Substitutions in a nanobody designed against a JAB1/MPN/MOV34 protein

The target was a JAB1/MPN/MOV34 metalloenzyme domain-containing protein.

Target sequence: MTNIATWVLKAVPGDCKSTIGHVVIESSTYNGVWKEIDQDKNMVIVGWYHSHPNIGIFLSGTDKRNMRLYHYKPYQIAIVIDPIQNLRGTFGWQNGKLKRLGDRSIIFGGDYKKYFHGNRKYGDKFSWENENIILKKVYISKDAVNTMEDHTRQGIPYEVGGLLIGRPSIIENEQ

Starting nanobody, numbered sequentially: EVQLVESGGGVVQPGGSLRLSCVASRIIVSDNLMAWYRQTPGNQRDWLATIFPPGKKFYADSVKGRFTVSRDNAKNTVYLQMNSLRPEDTALYYCRDDNNAYWGQGTLVTVSS

Modelled complex:
Amino acid sequence: MTNIATWVLKAVPGDCKSTIGHVVIESSTYNGVWKEIDQDKNMVIVGWYHSHPNIGIFLSGTDKRNMRLYHYKPYQIAIVIDPIQNLRGTFGWQNGKLKRLGDRSIIFGGDYKKYFHGNRKYGDKFSWENENIILKKVYISKDAVNTMEDHTRQGIPYEVGGLLIGRPSIIENEQ
Amino acid sequence: EVQLVESGGGVVQPGGSLRLSCVASRIIVSDNLMAWYRQTPGNQRDWLATIFPPGKKFYADSVKGRFTVSRDNAKNTVYLQMNSLRPEDTALYYCRDDNNAYWGQGTLVTVSS
């Protein structure tokens, strides 16, 4: 049993032609994401976000299928935002099953550059098996939160979404 | 340790074709988001193409229609078929595991008359 954390550094809004439930869809969106990743070559796509204006926090059947097909690594998450009810929730993989994470698992802020100093390699050689890995913590940068909230608010009444980039890490005892 | 080894680069004339290979070890290419990038001296790397585990593919506009990403799961290898090559395609080409942030060392493609 391995405990991990997911660090969300940036949120990349989908372009105006991207639609709900399929936020990983336009080549222009991926090109924008890869350009952000090129500035920090250790970053990966750690998940996606989308909005549910005035319908609350849940994953639809379509959202769950999107997770299984495109966000299947144990460190990958979905953030759902209801910009009308001012609610948000984070969903992740718990021992191979997709579950909503408790609020105490979600930490805003943190200095990921300081944490990842010295070329830490988390998950190298590791086959990210969903059944033996527990996602314990999600660290979300202030920039990512602000981007998602601004984007989803400006998208009312429509569902909008985007991609999350950052890094996974293995939780050590001294953490 | 994960290793990605690119090969297939070389010198070709404009309009020519090349097929790049990226042989992976200690990861399974069909389980990971695999991508191709290129870099010219003094510039940042440019994303070119991505293949997802289910097989869905994405391309940068600059190469769409000319380049094709594919993989051979039995050989644990990702390919970039490059057709209609132009002098501006001259670059060092990299394979990346976009789930684990591992880069290959690159293979040089030179397109010149």
């Amino acid at each position: 049993m391995t405990n991990i954390a997911t660090w969300v550094l940036k949120a990349v809004p989908g372009d105006c032609k991207s639609t709900i439930g399929h936020v990983v869809i336009e080549s222009s969106t991926y090109n924008g994401v890869w350009k952000e990743i090129d500035q920090d070559k250790n970053m990966v796509i750690v998940g996606w976000y989308h909005s549910h204006p005035n319908i609350g926090i849940f994953l639809s059947g379509t959202d769950k299928r999107n997770m299984r097909l495109y966000h299947y690594k144990p460190y990958q998450i979905a953030i759902v935002i209801d910009p009308i009810q001012n609610l948000r929730g984070t969903f992740g993989w718990q021992n191979g099953k997709l579950k909503r994470l408790g609020d105490r698992s979600i930490i805003f802020g943190g200095d990921y550059k300081k944490y990842f100093h010295g070329n830490r390699k988390y998950g190298d050689k590791f086959s990210w098996e969903n059944e033996n890995i527990i996602l314990k913590k999600v660290y979300i940068s202030k920039d990512a939160v602000n981007t998602m909230e601004d984007h989803t608010r400006q998208g009312i009444p429509y569902e909008v979404g985007g991609l999350l980039i950052g890094r996974p890490s293995i939780i050590e005892n001294e953490q | 340790e994960v290793q990605l080894v690119e090969s297939g680069g070389g010198v070709v004339q404009p309009g020519g074709s090349l097929r790049l290979s990226c042989v992976a070890s200690r990861i399974i290419v069909s389980d990971n988001l695999m991508a191709w990038y290129r870099q010219t001296p003094g510039n940042q790397r440019d994303w070119l193409a991505t293949i997802f585990p289910p097989g869905k593919k994405f391309y940068a506009d600059s190469v769409k229609g000319r380049f094709t990403v594919s993989r051979d799961n039995a050989k644990n290898t990702v390919y970039l078929q490059m057709n209609s090559l132009r002098p501006e395609d001259t670059a060092l080409y990299y394979c990346r595991d976009d789930n684990n942030a591992y880069w290959g060392q690159g293979t040089l493609v030179t397109v010149s008359s």

All structures and binding outcomes described here were computed rather than measured.

Step 1. R26E/T50P/A101T was applied to the starting design, the initial reference. Binder R26 had no stable contact, T50 in CDR2 lay against target W34, and A101 in CDR3 met target N42. In summary, the prediction was a large setback. The variant could not be placed reliably on the target. Proline may have distorted the strand entering CDR2, but its effect was not isolated.

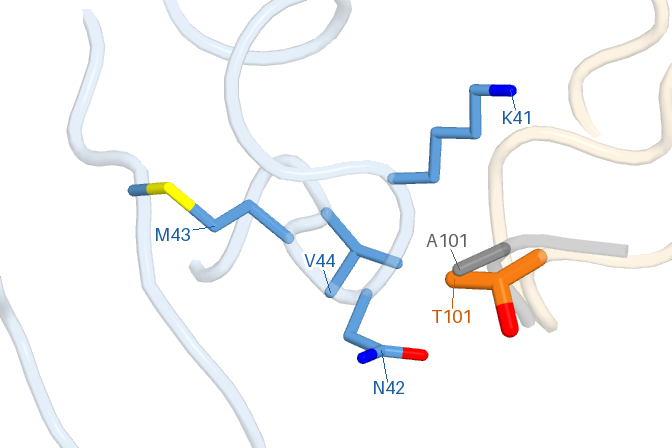
A101T is shown near target K41, N42, M43 and V44, with the old side chain gray, the new one orange and target residues blue. The close-ups each come from a single predicted structure, whose polar contacts are dashed; some don't hold up in repeat predictions, and the text doesn't count them.

Step 2. R96M/Y102H altered CDR3, where R96 hydrogen-bonded to the backbone of target K41 and M43, and Y102 to that of target D124. Predicted affinity fell sharply, and no dependable complex emerged. Methionine cannot donate arginine's side-chain hydrogen bonds, a plausible cause, although Y102H may have contributed.

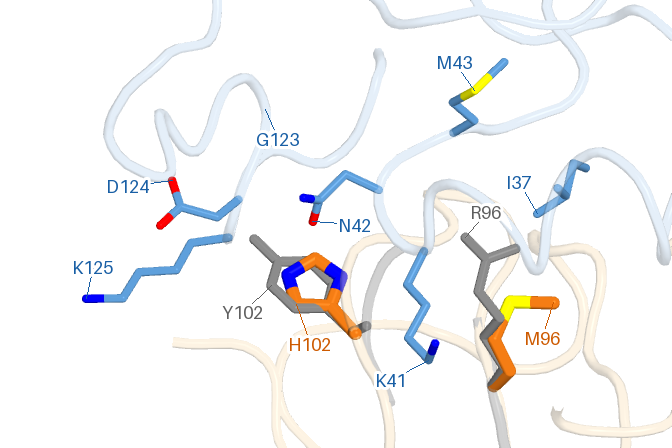
R96M/Y102H is overlaid on the reference pose beside target K41, M43 and D124.

Step 3. K56T replaced a CDR2 lysine that only grazed target Y70. The substitution boosted predicted affinity, and the variant became the reference. T56 hydrogen-bonded to Y70, suggesting that a short hydroxyl side chain met this tyrosine better than a long, flexible cation.

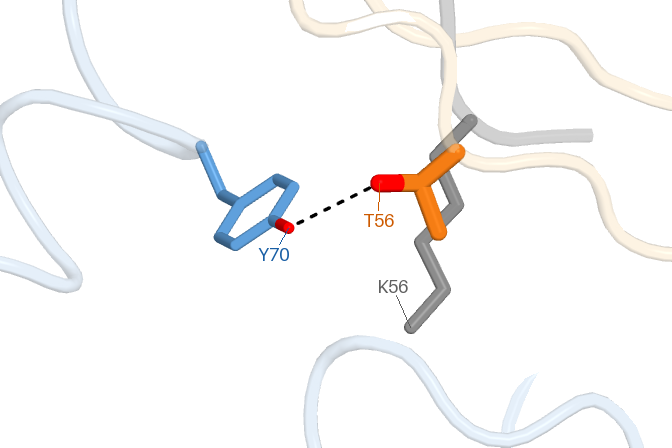
K56T is shown beside target Y70.

Step 4. N99E changed a CDR3 residue that hydrogen-bonded to target Y72, rested against K73 and made a backbone hydrogen bond with Y75. The main finding was a much weaker predicted interaction, with no trustworthy binding orientation. The site probably tolerated the added length or charge poorly, despite the neighboring lysine.

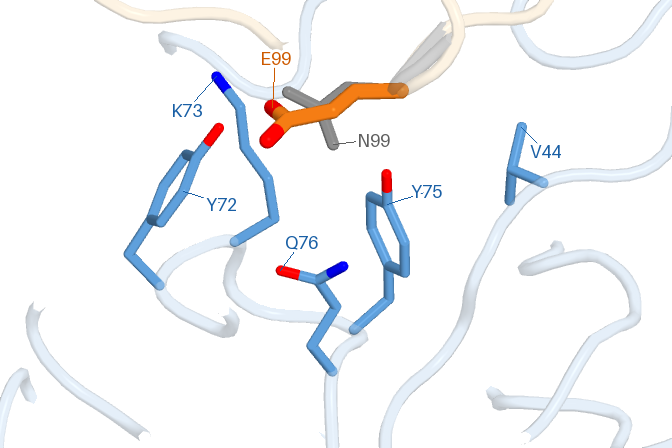
N99E is overlaid on the reference pose among target Y72, K73 and Y75.

Step 5. In L33V/F58D/R96Y, the outgoing leucine brushed target I45 and Y72, the phenylalanine covered I25, S27 and Y30, and the arginine bonded to the K41 and M43 backbone. Overall, this was a major computed setback, and the binder's placement became uncertain. Putting a carboxylate on a largely nonpolar patch and removing arginine's hydrogen bonds were both possible causes.

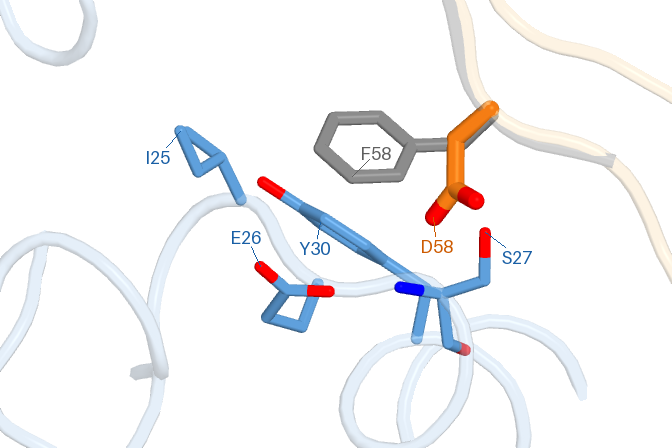
F58D is overlaid on the reference pose near target I25, S27 and Y30.

Step 6. P53V/F58L/Y102F replaced a proline lying against target Y72, the phenylalanine over I25, S27 and Y30, and a tyrosine that now only skimmed target Y122 and G123. Predicted affinity rose, and all three substitutions entered the reference. V53 kept the Y72 contact, L58 kept I25 and Y30, and F102 lightly touched target K121. Binder D98 lost its packing with target W34, and N99 its hydrogen bond to Y72. Leucine apparently preserved the nonpolar cover that aspartate could not offer, but the contacts did not explain the gain.

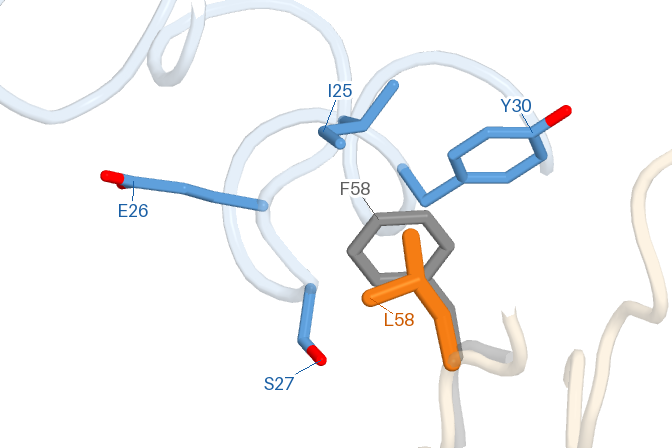
F58L is shown with target I25, E26, S27 and Y30.

Step 7. N99D exchanged an amide for a similarly sized carboxylate at a position still contacting target K73 and Y75. The substitution severely compromised predicted affinity. Yet D99 kept both contacts and hydrogen-bonded to target Y72, while binder Y37 gained packing with target W34. The contacts thus gave no explanation; the cost of stripping water from a charged group was one possibility.

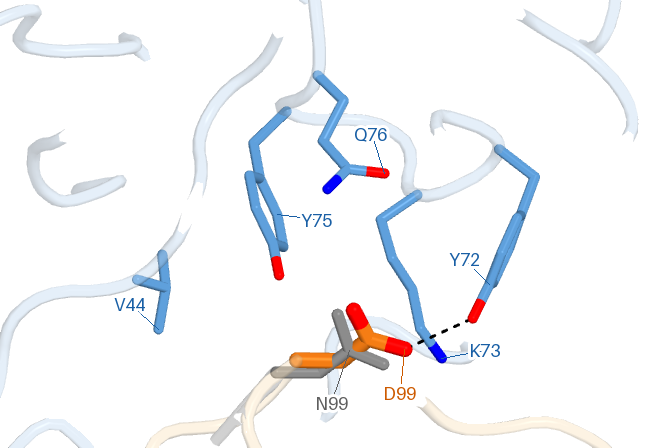
N99D is shown among target Y72, K73, Y75 and Q76.

Step 8. N32E/N99W replaced a CDR1 asparagine that hydrogen-bonded to target K73 and the CDR3 asparagine adjoining K73 and Y75. The central result was a greatly weakened modelled interaction. No reliable pose was obtained. Tryptophan may have been too bulky for this target loop, although N32E could also have been responsible.

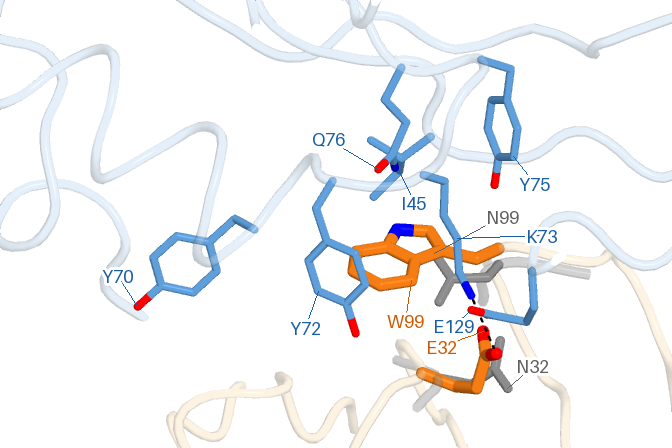
N32E/N99W is shown near target Y72, K73, Y75 and E129.

Step 9. I28S/L33A shortened two CDR1 side chains. I28 had no persistent contact, and L33 only brushed target Y30, I45 and Y72. In summary, the pair was a predicted improvement and was carried into the reference. S28 still lacked a steady partner, A33 grazed Y72, and binder F102 now settled against target D124. Any benefit was probably indirect, perhaps through a shift in how the loops sat.

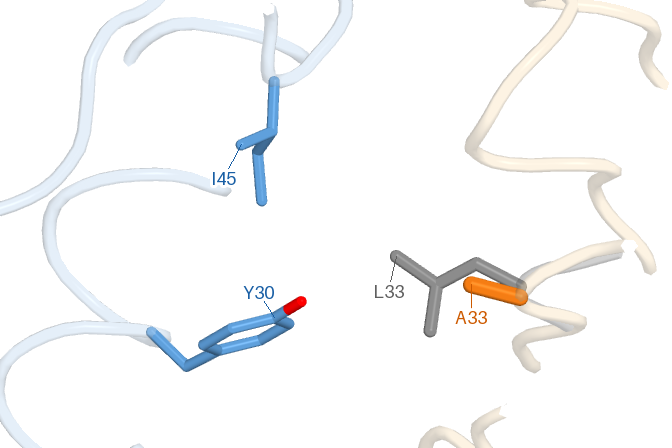
L33A is shown with target Y30 and I45.

Step 10. N99D/F102Y altered the asparagine, which again hydrogen-bonded to target Y72 besides contacting K73 and Y75, and the phenylalanine lying on target D124. Predicted affinity dropped steeply. D99 formed a salt bridge with K73 but lost the Y72 bond, and Y102 hydrogen-bonded to the target backbone at G123 and D124. Binder D31 gained contact with target E129, while D31, P54 and L58 lost contacts with target Y72, Y70 and I25, respectively. Given step 7, aspartate was the likelier cause, despite its salt bridge.

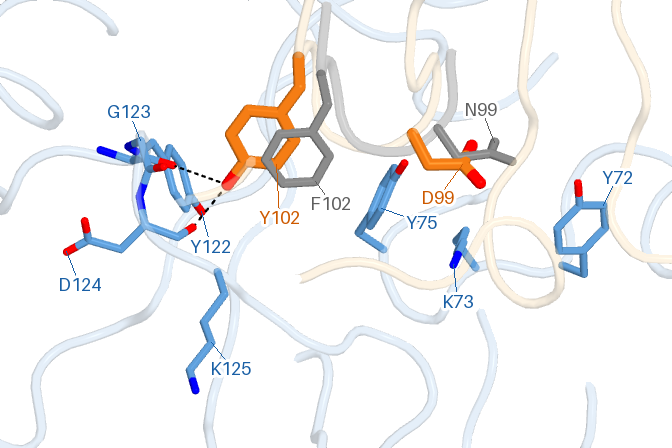
N99D/F102Y is shown beside target Y72, K73, G123 and D124.

Step 11. I27K/D31V/Y59H changed an isoleucine that skimmed target S127, an aspartate with backbone hydrogen bonds to Y72 and K73, and a tyrosine with one to S27. The substitutions compromised predicted affinity. Binder K27 gained a hydrogen bond to S127 and a salt bridge to target E129, and H59 kept the S27 bond. However, V31 lost the Y72 bond and F102 its packing with target D124. These losses may have outweighed the new polar contacts.

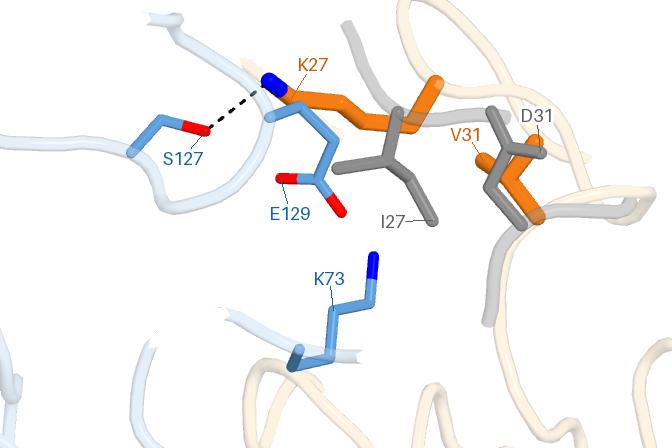
I27K and D31V are shown with target K73, S127 and E129.

Step 12. D98Q replaced a CDR3 aspartate in marginal contact with target V44 and I45. The key observation was a far weaker predicted interaction, even though Q98 hydrogen-bonded to target Y30. The contacts did not account for this; aspartate may have helped to shape CDR3.

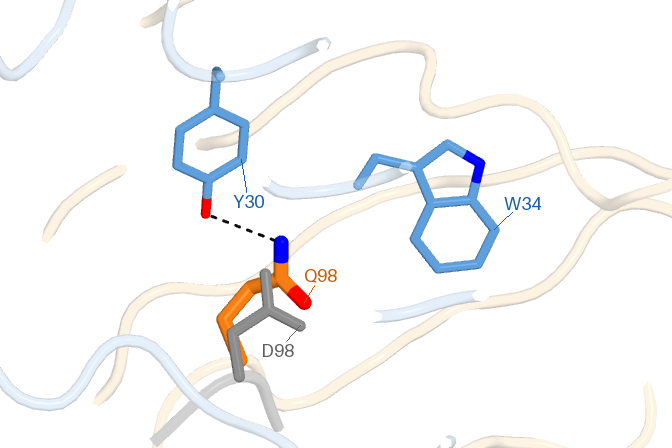
D98Q is shown near target Y30 and W34.

Step 13. T56D/L58Q/F102W replaced the threonine bonded to and resting on target Y70, the leucine covering I25 and Y30, and the phenylalanine against D124. Taken together, these were a large predicted setback. D56 and W102 retained their predecessors' contacts, whereas Q58 scarcely reached I25 and Y30. Lost nonpolar packing was the most visible candidate, consistent with step 5, but it was not tested alone.

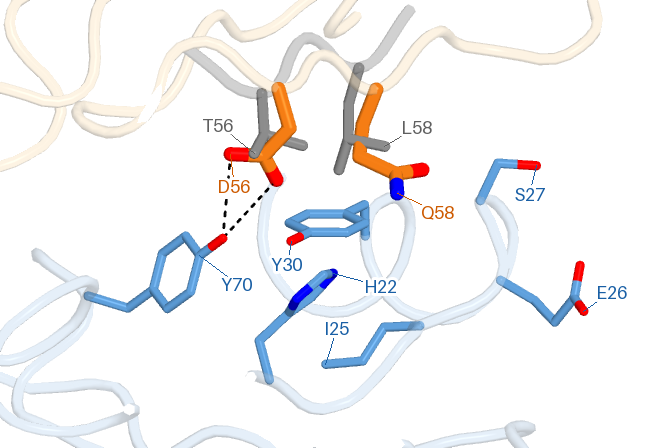
T56D and L58Q are shown with target I25, Y30 and Y70.

Step 14. S28Y/R96H/F102S changed a serine without stable contacts, the arginine that lay on target I37 and bonded to the K41 and M43 backbone, and the phenylalanine against D124. Predicted affinity declined greatly, and the complex could not be modelled with confidence. Histidine was probably too short to reproduce arginine's bonds, although either accompanying substitution could have mattered.

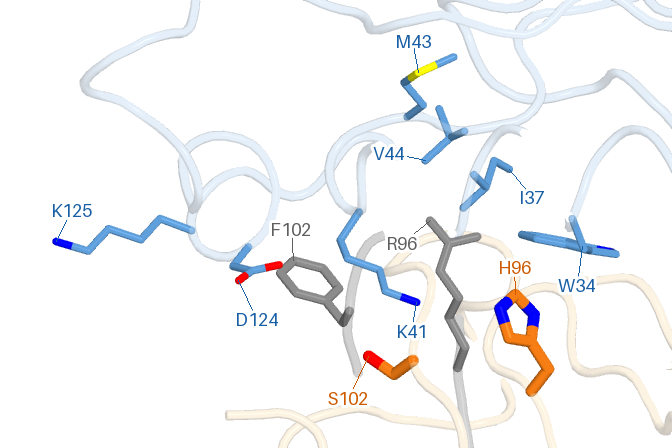
R96H and F102S are shown near target I37, K41, M43 and D124.

Step 15. D98I/A101L replaced the aspartate grazing target V44 and I45 and the alanine touching N42. The pair strongly compromised predicted affinity. I98 brushed target Y30 and I45, and L101 spread across N42, M43 and V44. Binder A33 and N99 gained hydrogen bonds to target Y72 and Q76, respectively, but D31 lost its backbone bonds to Y72 and K73, and R45 its packing with target K41. Added bulk may have shifted the binder, or, as step 12 suggested, removing D98 may have been enough.

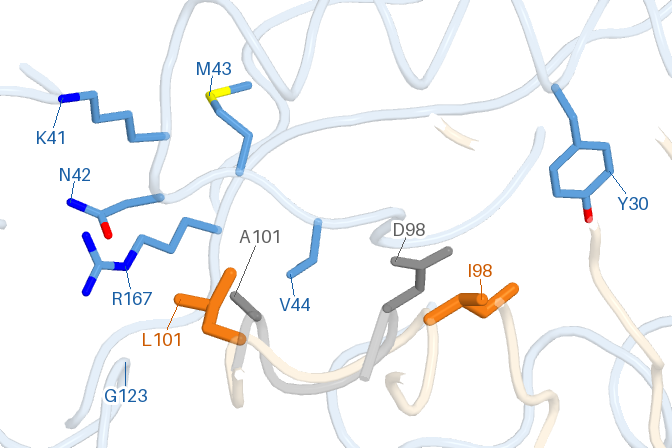
D98I/A101L is shown with target Y30, N42, M43 and V44.

The best design was the reference from step 9, carrying I28S/L33A/P53V/K56T/F58L/Y102F. It was predicted to bind far better than the starting nanobody, with moderate confidence in the modelled interface.

Final sequence: EVQLVESGGGVVQPGGSLRLSCVASRISVSDNAMAWYRQTPGNQRDWLATIFVPGTKLYADSVKGRFTVSRDNAKNTVYLQMNSLRPEDTALYYCRDDNNAFWGQGTLVTVSS

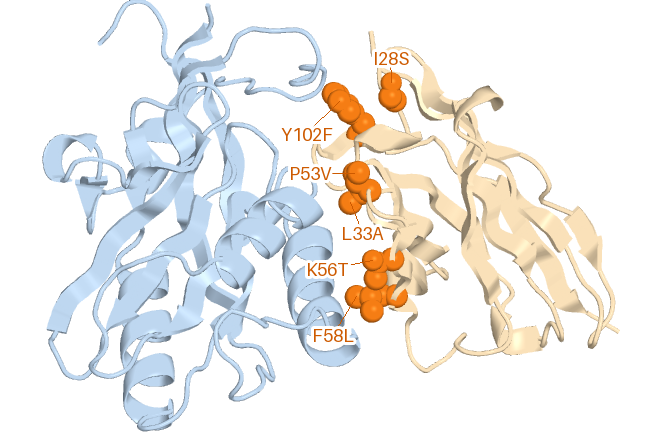
The final complex is shown with the target pale blue, the binder pale orange and side chains differing from the start as orange spheres.

The predictions favored nonpolar cover for the target's aromatic surface: binder W47 on Y30 and W34, F52 on I25, Y30 and Y70, V53 on Y72, P54 on L69 and Y70, and L58 on I25 and Y30. They also favored threonine at binder position 56, hydrogen-bonded to target Y70, the only gain traced to a single substitution. The target's loops were best matched by polar groups, with binder R96 reaching the K41 and M43 backbone, N32 bonding to K73 and E129, and a neutral N99 beside Y72, K73 and Y75. Small residues at binder positions 28 and 33 and phenylalanine at 102 were favored as parts of combinations.

The predictions most clearly disfavored an acidic residue at binder position 99 and replacement of D98. Less directly, because other substitutions accompanied them, they argued against removing R96, a polar residue at 58, proline at 50 and larger residues at 101. An added hydrogen bond or salt bridge was not in itself a sign of stronger predicted binding.